Mutating a minibinder against an EthD domain-containing protein

A methionine is the most distinctive residue of this site on the target, an EthD domain-containing protein from Diaporthales. It sits in a helical stretch rich in alanine, glycine and glutamate, beside a strand bearing two leucines and a lysine.

Target sequence: MASTTSHVTVLYPNKEGYKFDMDYYLKKHMPLVQDKWGSFGLKQYYVTDLRGEDQPYTVTCTLVWEGGLEGFAKGVEAAGAEVMGDVSNFSSEQPLLIKGSVVGTMN

Starting minibinder, 84 residues: QNAFSIFNAEMFRRALERLLERMPPERALRRAENLLRFFLANIEAEAEFLGDPEYYERLREEFEEVAREFVEEILRRRRERERQ

This is the structural model for those sequences.
Amino acid sequence: MASTTSHVTVLYPNKEGYKFDMDYYLKKHMPLVQDKWGSFGLKQYYVTDLRGEDQPYTVTCTLVWEGGLEGFAKGVEAAGAEVMGDVSNFSSEQPLLIKGSVVGTMN
Amino acid sequence: QNAFSIFNAEMFRRALERLLERMPPERALRRAENLLRFFLANIEAEAEFLGDPEYYERLREEFEEVAREFVEEILRRRRERERQ
């Protein structure tokens, strides 16, 4: 029985004058995300700090979803307003999402 | 409707209904505004990638109608409270 693992990567744009509170993000926002979405299949996340470089994004977070993107969609339906509603507490920029199925990994 | 969007107006409506289940209407309204901004930013990015401004406008209208319905529901509940 194949179970599809998917990634949702959250991307915070690098725009002149942006503000991003990493301490709040790690200590408040990501625990909220885990609390709200863990039961829908969110099994892991990775926050990557890209600030200080001339790159299109300042921070990314990859959310790892066991059981595919249906879990993410159900999580957004159930608690997306609460999770996304917290964004103004740490970021001047609305994040963008990219998403897809994992089709390869190291053994 | 394409591979880039797993969000639609019906999902947005259901997300907003859950806000009213969990918090006072005024807080729910602020959360709803942030969620709307999130969806519209992503729809705009998708439309720009596709070169399809009509895609953005159609989806924006659907999401904004859901937001308008939500505000109307909040106002309806406030009026009912004031009668009691």

Every verdict on binding comes from a computed assessment of a modelled interface; neither structures nor outcomes were measured.

At the start, the binder's N-terminal loop reached target Phe72, Val76 and Lys99. Its helix 1 ran along the target from Ala73 to Glu82, while helix 2 crossed from target Ala81, Met84 and Gly85 to the strand at Leu96 and Leu97. Each step mutated the binder, starting from the best design so far.

Step 1. The helix 2 mutation p.Ala41Leu probably made no difference to predicted binding. The alanine had only grazed target Gln94 and Leu96, and the longer leucine settled against both. The added contact brought no evident gain, so the starting design was kept.

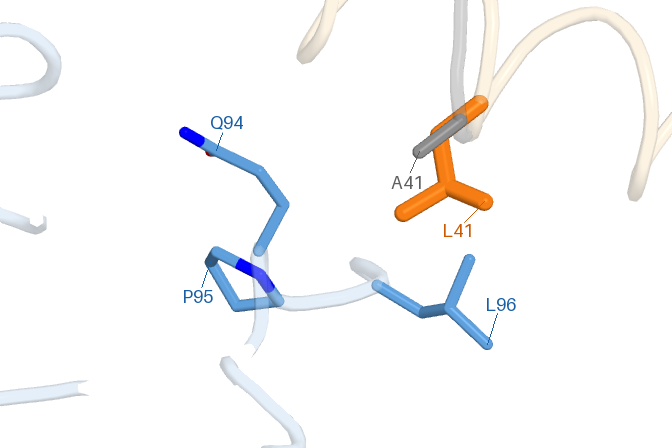
The p.Ala41Leu site with target Gln94, Pro95 and Leu96, showing the old side chain in gray, the new one in orange and target residues in blue. Here and below, any dashes link polar atoms that lie close in one sampled model; the discussion ignores those that don't recur across predictions.

Step 2. Further along helix 2, p.Glu46Arg likely made the modelled binder neither tighter nor looser. The glutamate had no lasting partner on the target, whereas the arginine brought a positive charge near target Lys99. Both side chains are long and flexible, which may have softened the repulsion. The mutation was not kept.

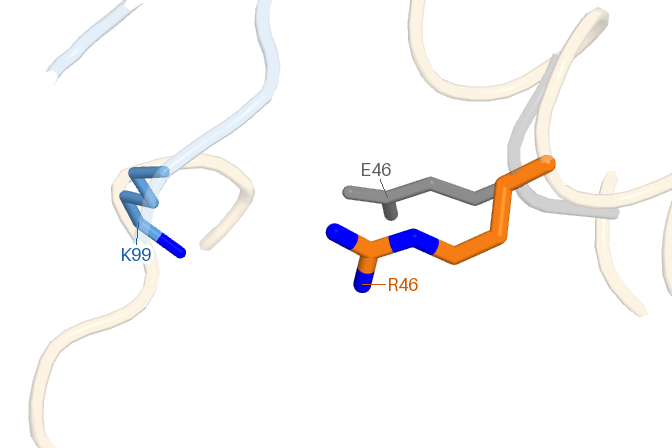
The p.Glu46Arg site with target Lys99.

Step 3. Following p.Phe7Tyr in the loop and p.Arg37Tyr in helix 2, the complex showed impaired predicted binding. Binder Phe7 had rested on target Phe72 and Val76, and Arg37 on target Gln94. The mutant could not be placed reliably, so its contacts offered no explanation. A hydroxyl might be unwelcome on that nonpolar patch, but either tyrosine could have been responsible, and both were dropped.

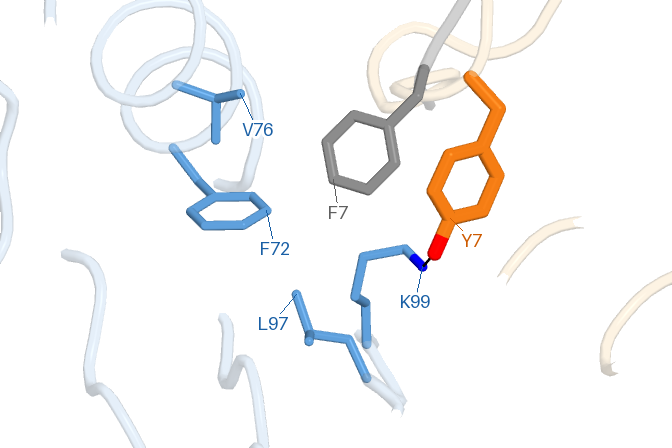
The p.Phe7Tyr site with target Phe72, Val76, Leu97 and Lys99.

Step 4. Bearing p.Ile6Leu in its loop, the binder was predicted to bind the target more strongly. The isoleucine had just brushed target Phe72 and Ala73, while the leucine lay against Phe72, Leu97 and Lys99. Moving the branch one carbon away from the backbone apparently let a side chain of the same size fit between the target's helix and strand. Binder Phe7 also reached target Met84, although Arg31 and Arg37 lost their packing on target Gly85 and Gln94, respectively. This became the best design so far.

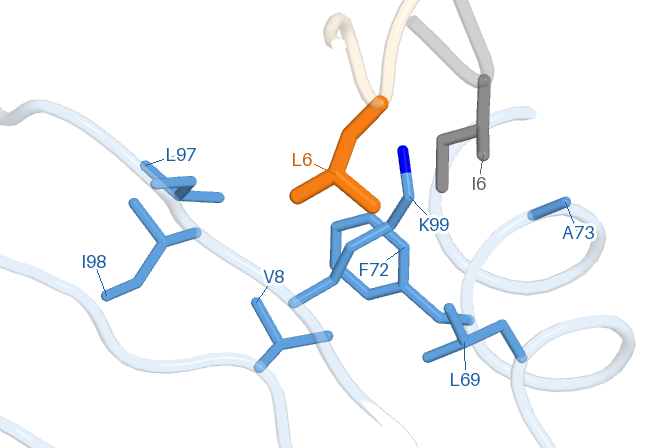
The p.Ile6Leu site with target residues including Phe72, Ala73, Leu97 and Lys99.

Step 5. Together, p.Ala3Leu in the loop and p.Leu35Phe in helix 2 probably improved computed binding. The new Leu3 only skimmed target Leu97 and Lys99. Phe35 kept the old leucine's contacts with target Ala81 and Met84 and added Val76 and Gly80. Glycine leaves room on a helix surface for a broad ring, which makes Phe35 the more plausible contributor, though it was not tried alone. Binder Met23 and Arg31 gained contacts at target Glu82, while Leu6 and Phe7 lost some packing. Both mutations were carried forward.

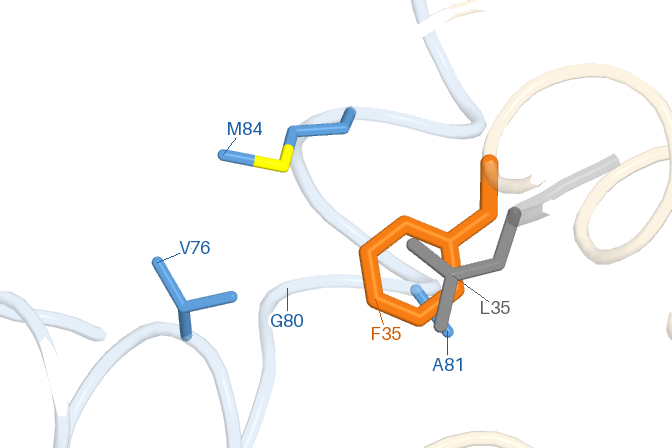
The p.Leu35Phe site with target Val76, Gly80, Ala81 and Met84.

Step 6. In helix 2, p.Arg31Leu likely made the modelled binder tighter than the best design so far. The arginine had formed a salt bridge with target Asp86, hydrogen-bonded to the Glu82 backbone and leaned on Gly85 and Asp86. Leucine gave up the polar bonds and covered target Ala81, Glu82 and Gly85, while binder Arg18 lost its packing on target Ala78. Presumably the arginine's bonds had poorly repaid the cost of restraining it and stripping away its water. The leucine was kept.

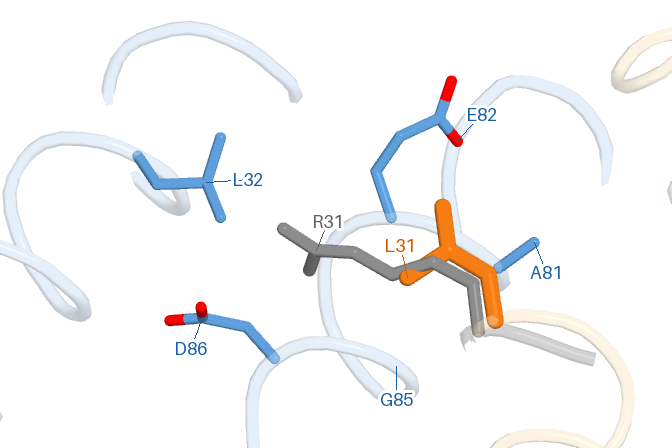
The p.Arg31Leu site with target residues including Ala81, Glu82, Gly85 and Asp86.

Step 7. Following p.Met11Ala in helix 1, the complex showed essentially unchanged predicted binding. The methionine had by now come to rest on target Glu77, which the alanine scarcely reached. Binder Phe7 exchanged target Phe72 and Ala73 for Glu77, perhaps making up for the missing bulk, and binder Ala41 met target Gln94. Met11 stayed.

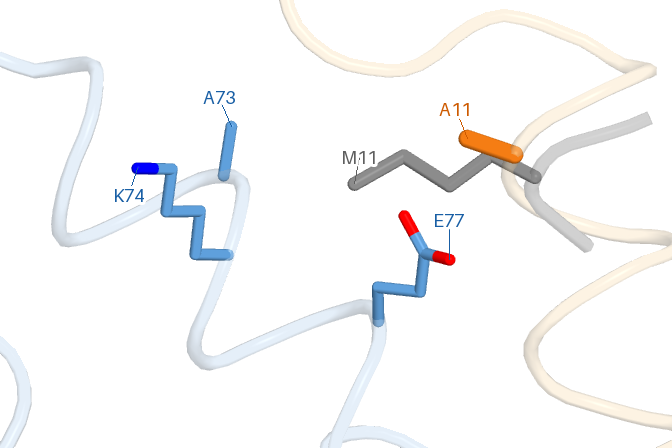
The p.Met11Ala site with target Ala73, Lys74 and Glu77.

Step 8. Bearing p.Met11Ala and p.Ala15Gly in helix 1 and p.Ala41Tyr in helix 2, the binder was predicted to bind far less strongly. Both shortened residues kept only a faint contact with target Glu77. The tyrosine lay across target Gln94, Pro95 and Leu96, and binder Ala45 lost its contact with that leucine. Since p.Met11Ala alone had been tolerated, the other mutations or their combination seemed the likelier cause: glycine can destabilize a helix, and tyrosine may have propped helix 2 away from the strand. None was kept.

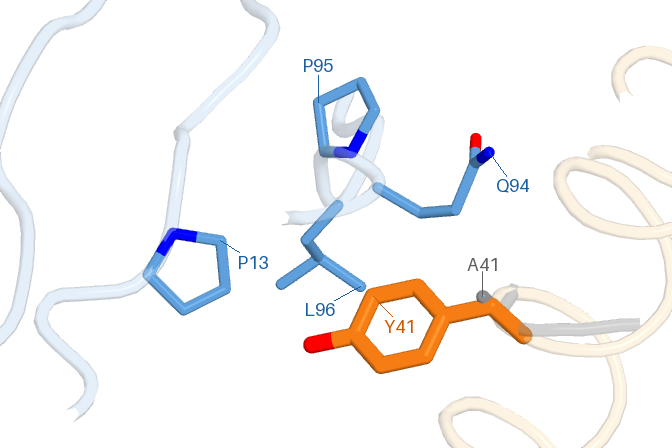
The p.Ala41Tyr site with target Pro13, Gln94, Pro95 and Leu96.

Step 9. The pair p.Arg37Lys in helix 2 and p.Glu72Val in helix 3 probably improved predicted binding. The lysine leaned on target Gln94 as the arginine had, and binder position 72 had no stable target contact in either form. Binder Phe7 lost target Ala73, and Phe38 lost target Pro95. These contacts did not explain the gain. Both mutations were carried forward.

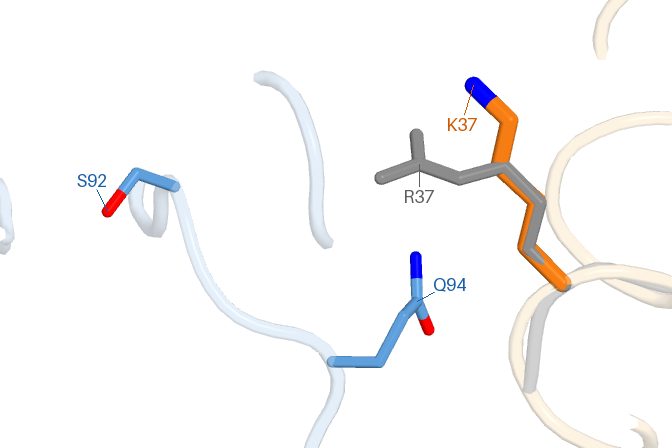
The p.Arg37Lys site with target Ser92 and Gln94.

Step 10. Combining p.Asn2Ser in the loop with p.Asn34Gly and p.Ala41Thr in helix 2 likely gave a tighter binder in the model. Position 2 still hardly met target Lys99, and position 41 lay against target Gln94 before and after. Asn34 had pressed on target Gly85, whereas the glycine only grazed Met84, Gly85 and Gln94. Binder Phe7 regained target Ala73. Removing the asparagine side chain may have eased a close approach, but the three effects could not be separated. All three were kept.

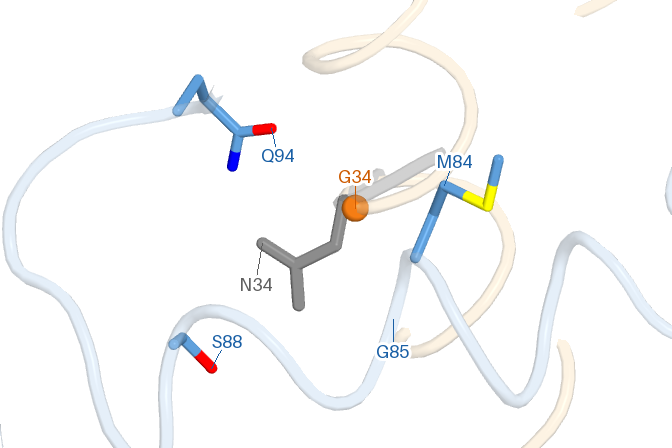
The p.Asn34Gly site with target Met84, Gly85, Ser88 and Gln94.

Step 11. Following p.Ser5Lys and p.Phe7Tyr in the loop and p.Leu19Arg in helix 1, the complex showed greatly impaired predicted binding. Position 5 lost its faint contact with target Lys99, and the ring at position 7 left target Phe72 and Ala73 to lie on Val76 and Glu77. Arg19 replaced packing on target Ala81 with a salt bridge to Glu82 and a hydrogen bond to the Ala78 backbone. Binder Arg22 lost its own bond to that backbone, suggesting competition, and Arg14 and Ala15 stopped packing against target Glu77. The new polar bonds apparently could not offset these losses. The set was discarded, with no single cause isolated.

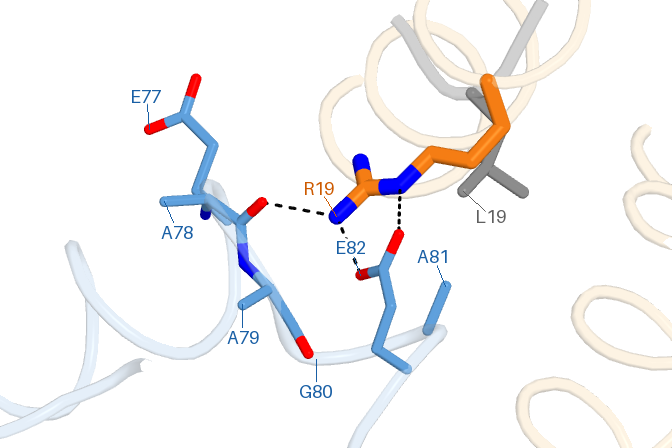
The p.Leu19Arg site with target residues Glu77 through Glu82.

Step 12. Bearing p.Leu3Met in the loop and p.Phe35Ile in helix 2, the binder was expected to bind far less strongly. Methionine preserved the contact with target Leu97. Isoleucine still covered target Gly80, Ala81 and Met84 but fell short of Val76, while binder Phe38 regained target Pro95. Losing the ring's reach was the likelier cause, although the methionine could not be excluded. Neither mutation was kept.

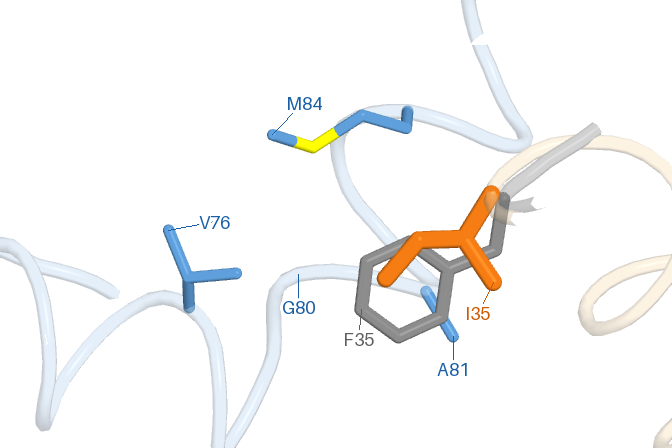
The p.Phe35Ile site with target Val76, Gly80, Ala81 and Met84.

Step 13. In helix 2, p.Asn42Phe probably impaired computed binding. The asparagine had hydrogen-bonded to the backbone of target Pro95 and Leu97 while resting on Leu96. Phenylalanine offered only packing against Leu97, and binder Arg14 lost its packing on target Glu77. An amide can both donate and accept hydrogen bonds along a strand's backbone, and the ring presumably left those groups without partners. Asn42 stayed.

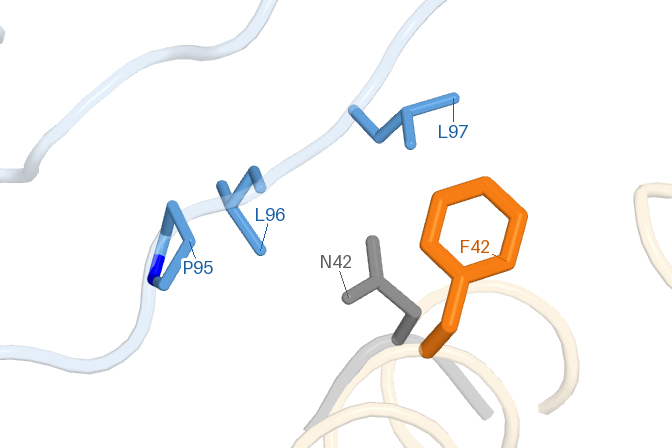
The p.Asn42Phe site with target Pro95, Leu96 and Leu97.

Step 14. The helix 3 charge reversal p.Glu65Arg likely left the modelled binder neither tighter nor looser than the best design so far. Neither side chain engaged the target consistently, so the sign of the charge seemed to matter little here. It was not carried forward.

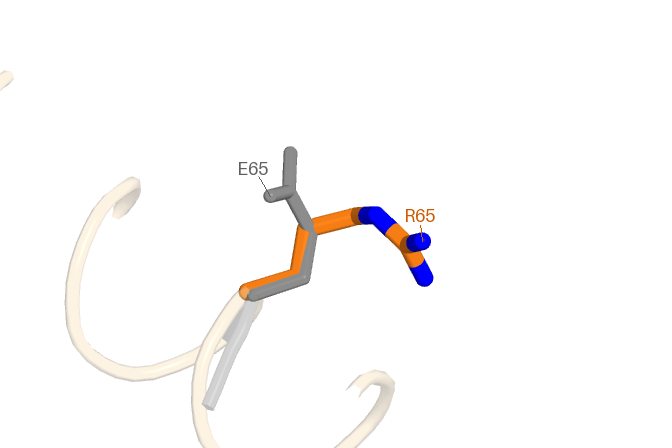
The p.Glu65Arg site, with no target residue near enough to be drawn.

Step 15. Following p.Glu17Asp in helix 1 and p.Arg30Lys in helix 2, predicted binding was about the same. Both mutations preserved charge at positions with no lasting target contact before or after, which probably explained the result. Neither was kept.

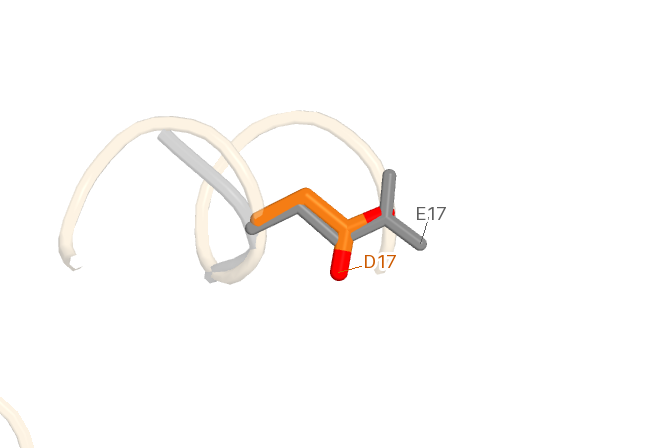
The p.Glu17Asp site, with no target residue within drawing range.

Step 16. Bearing p.Ala47Ser in helix 2, the binder was predicted to bind with much the same strength. Like the alanine, the serine found no regular partner on the target, despite its hydroxyl. The design stayed as it was.

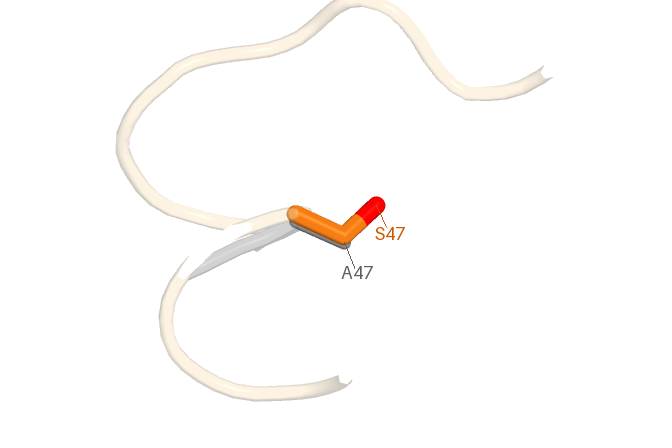
The p.Ala47Ser site, with no target residue close enough to show.

Step 17. Together, p.Arg30Lys in helix 2 and p.Pro53Met in helix 3 probably made no difference to predicted binding. Neither position held a target contact in either form, and any backbone freedom gained by removing the proline had no apparent effect. Both mutations were set aside.

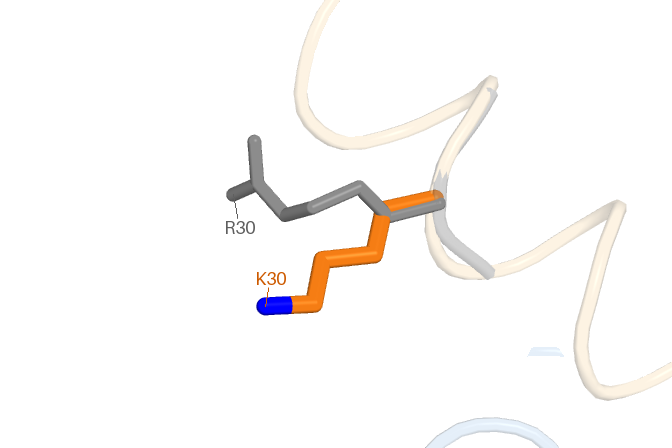
The p.Arg30Lys site, with no target residue near enough to appear.

The best design overall came from step 10 and was predicted to bind far better than the start, with a confidently modelled interface. It carried p.Asn2Ser, p.Ala3Leu, p.Ile6Leu, p.Arg31Leu, p.Asn34Gly, p.Leu35Phe, p.Arg37Lys, p.Ala41Thr and p.Glu72Val.

Final sequence: QSLFSLFNAEMFRRALERLLERMPPERALRLAEGFLKFFLTNIEAEAEFLGDPEYYERLREEFEEVAREFVVEILRRRRERERQ

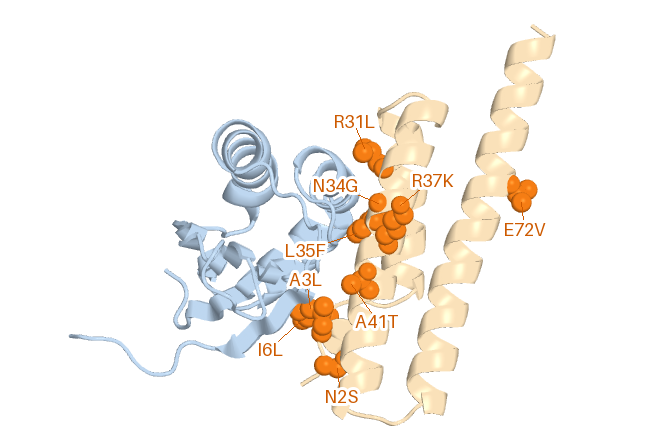
The whole final complex, with the target in pale blue, the binder in pale orange and side chains that differ from the start as orange spheres.

Against this target, the predictions favored nonpolar cover for the helical surface. In the binder's loop, that meant leucine at position 6, against target Leu69, Phe72 and Lys99, and phenylalanine at 7, on target Phe72, Ala73 and Val76. In the binder's helices, it meant leucines at 19 and 31 around target Ala81, an aromatic ring at 35 spanning target Val76 to Met84, and the unvaried Phe38 bridging target Met84 and Leu97. Of the predicted gains, only those from Leu6 and Leu31 were isolated.

The favored polar side chains had specific partners. Binder Asn42 bonded to the target backbone at Pro95 and Leu97, while Arg14, Arg18 and Arg22, never mutated, paired with target Glu77 or Glu82. The predictions argued against replacing that asparagine with a nonpolar ring. On the less direct evidence of combined mutations, they also disfavored tyrosine at binder position 7 or 41, glycine at 15, arginine at 19 and isoleucine at 35. Steps confined to positions away from the interface left predicted binding about where it was.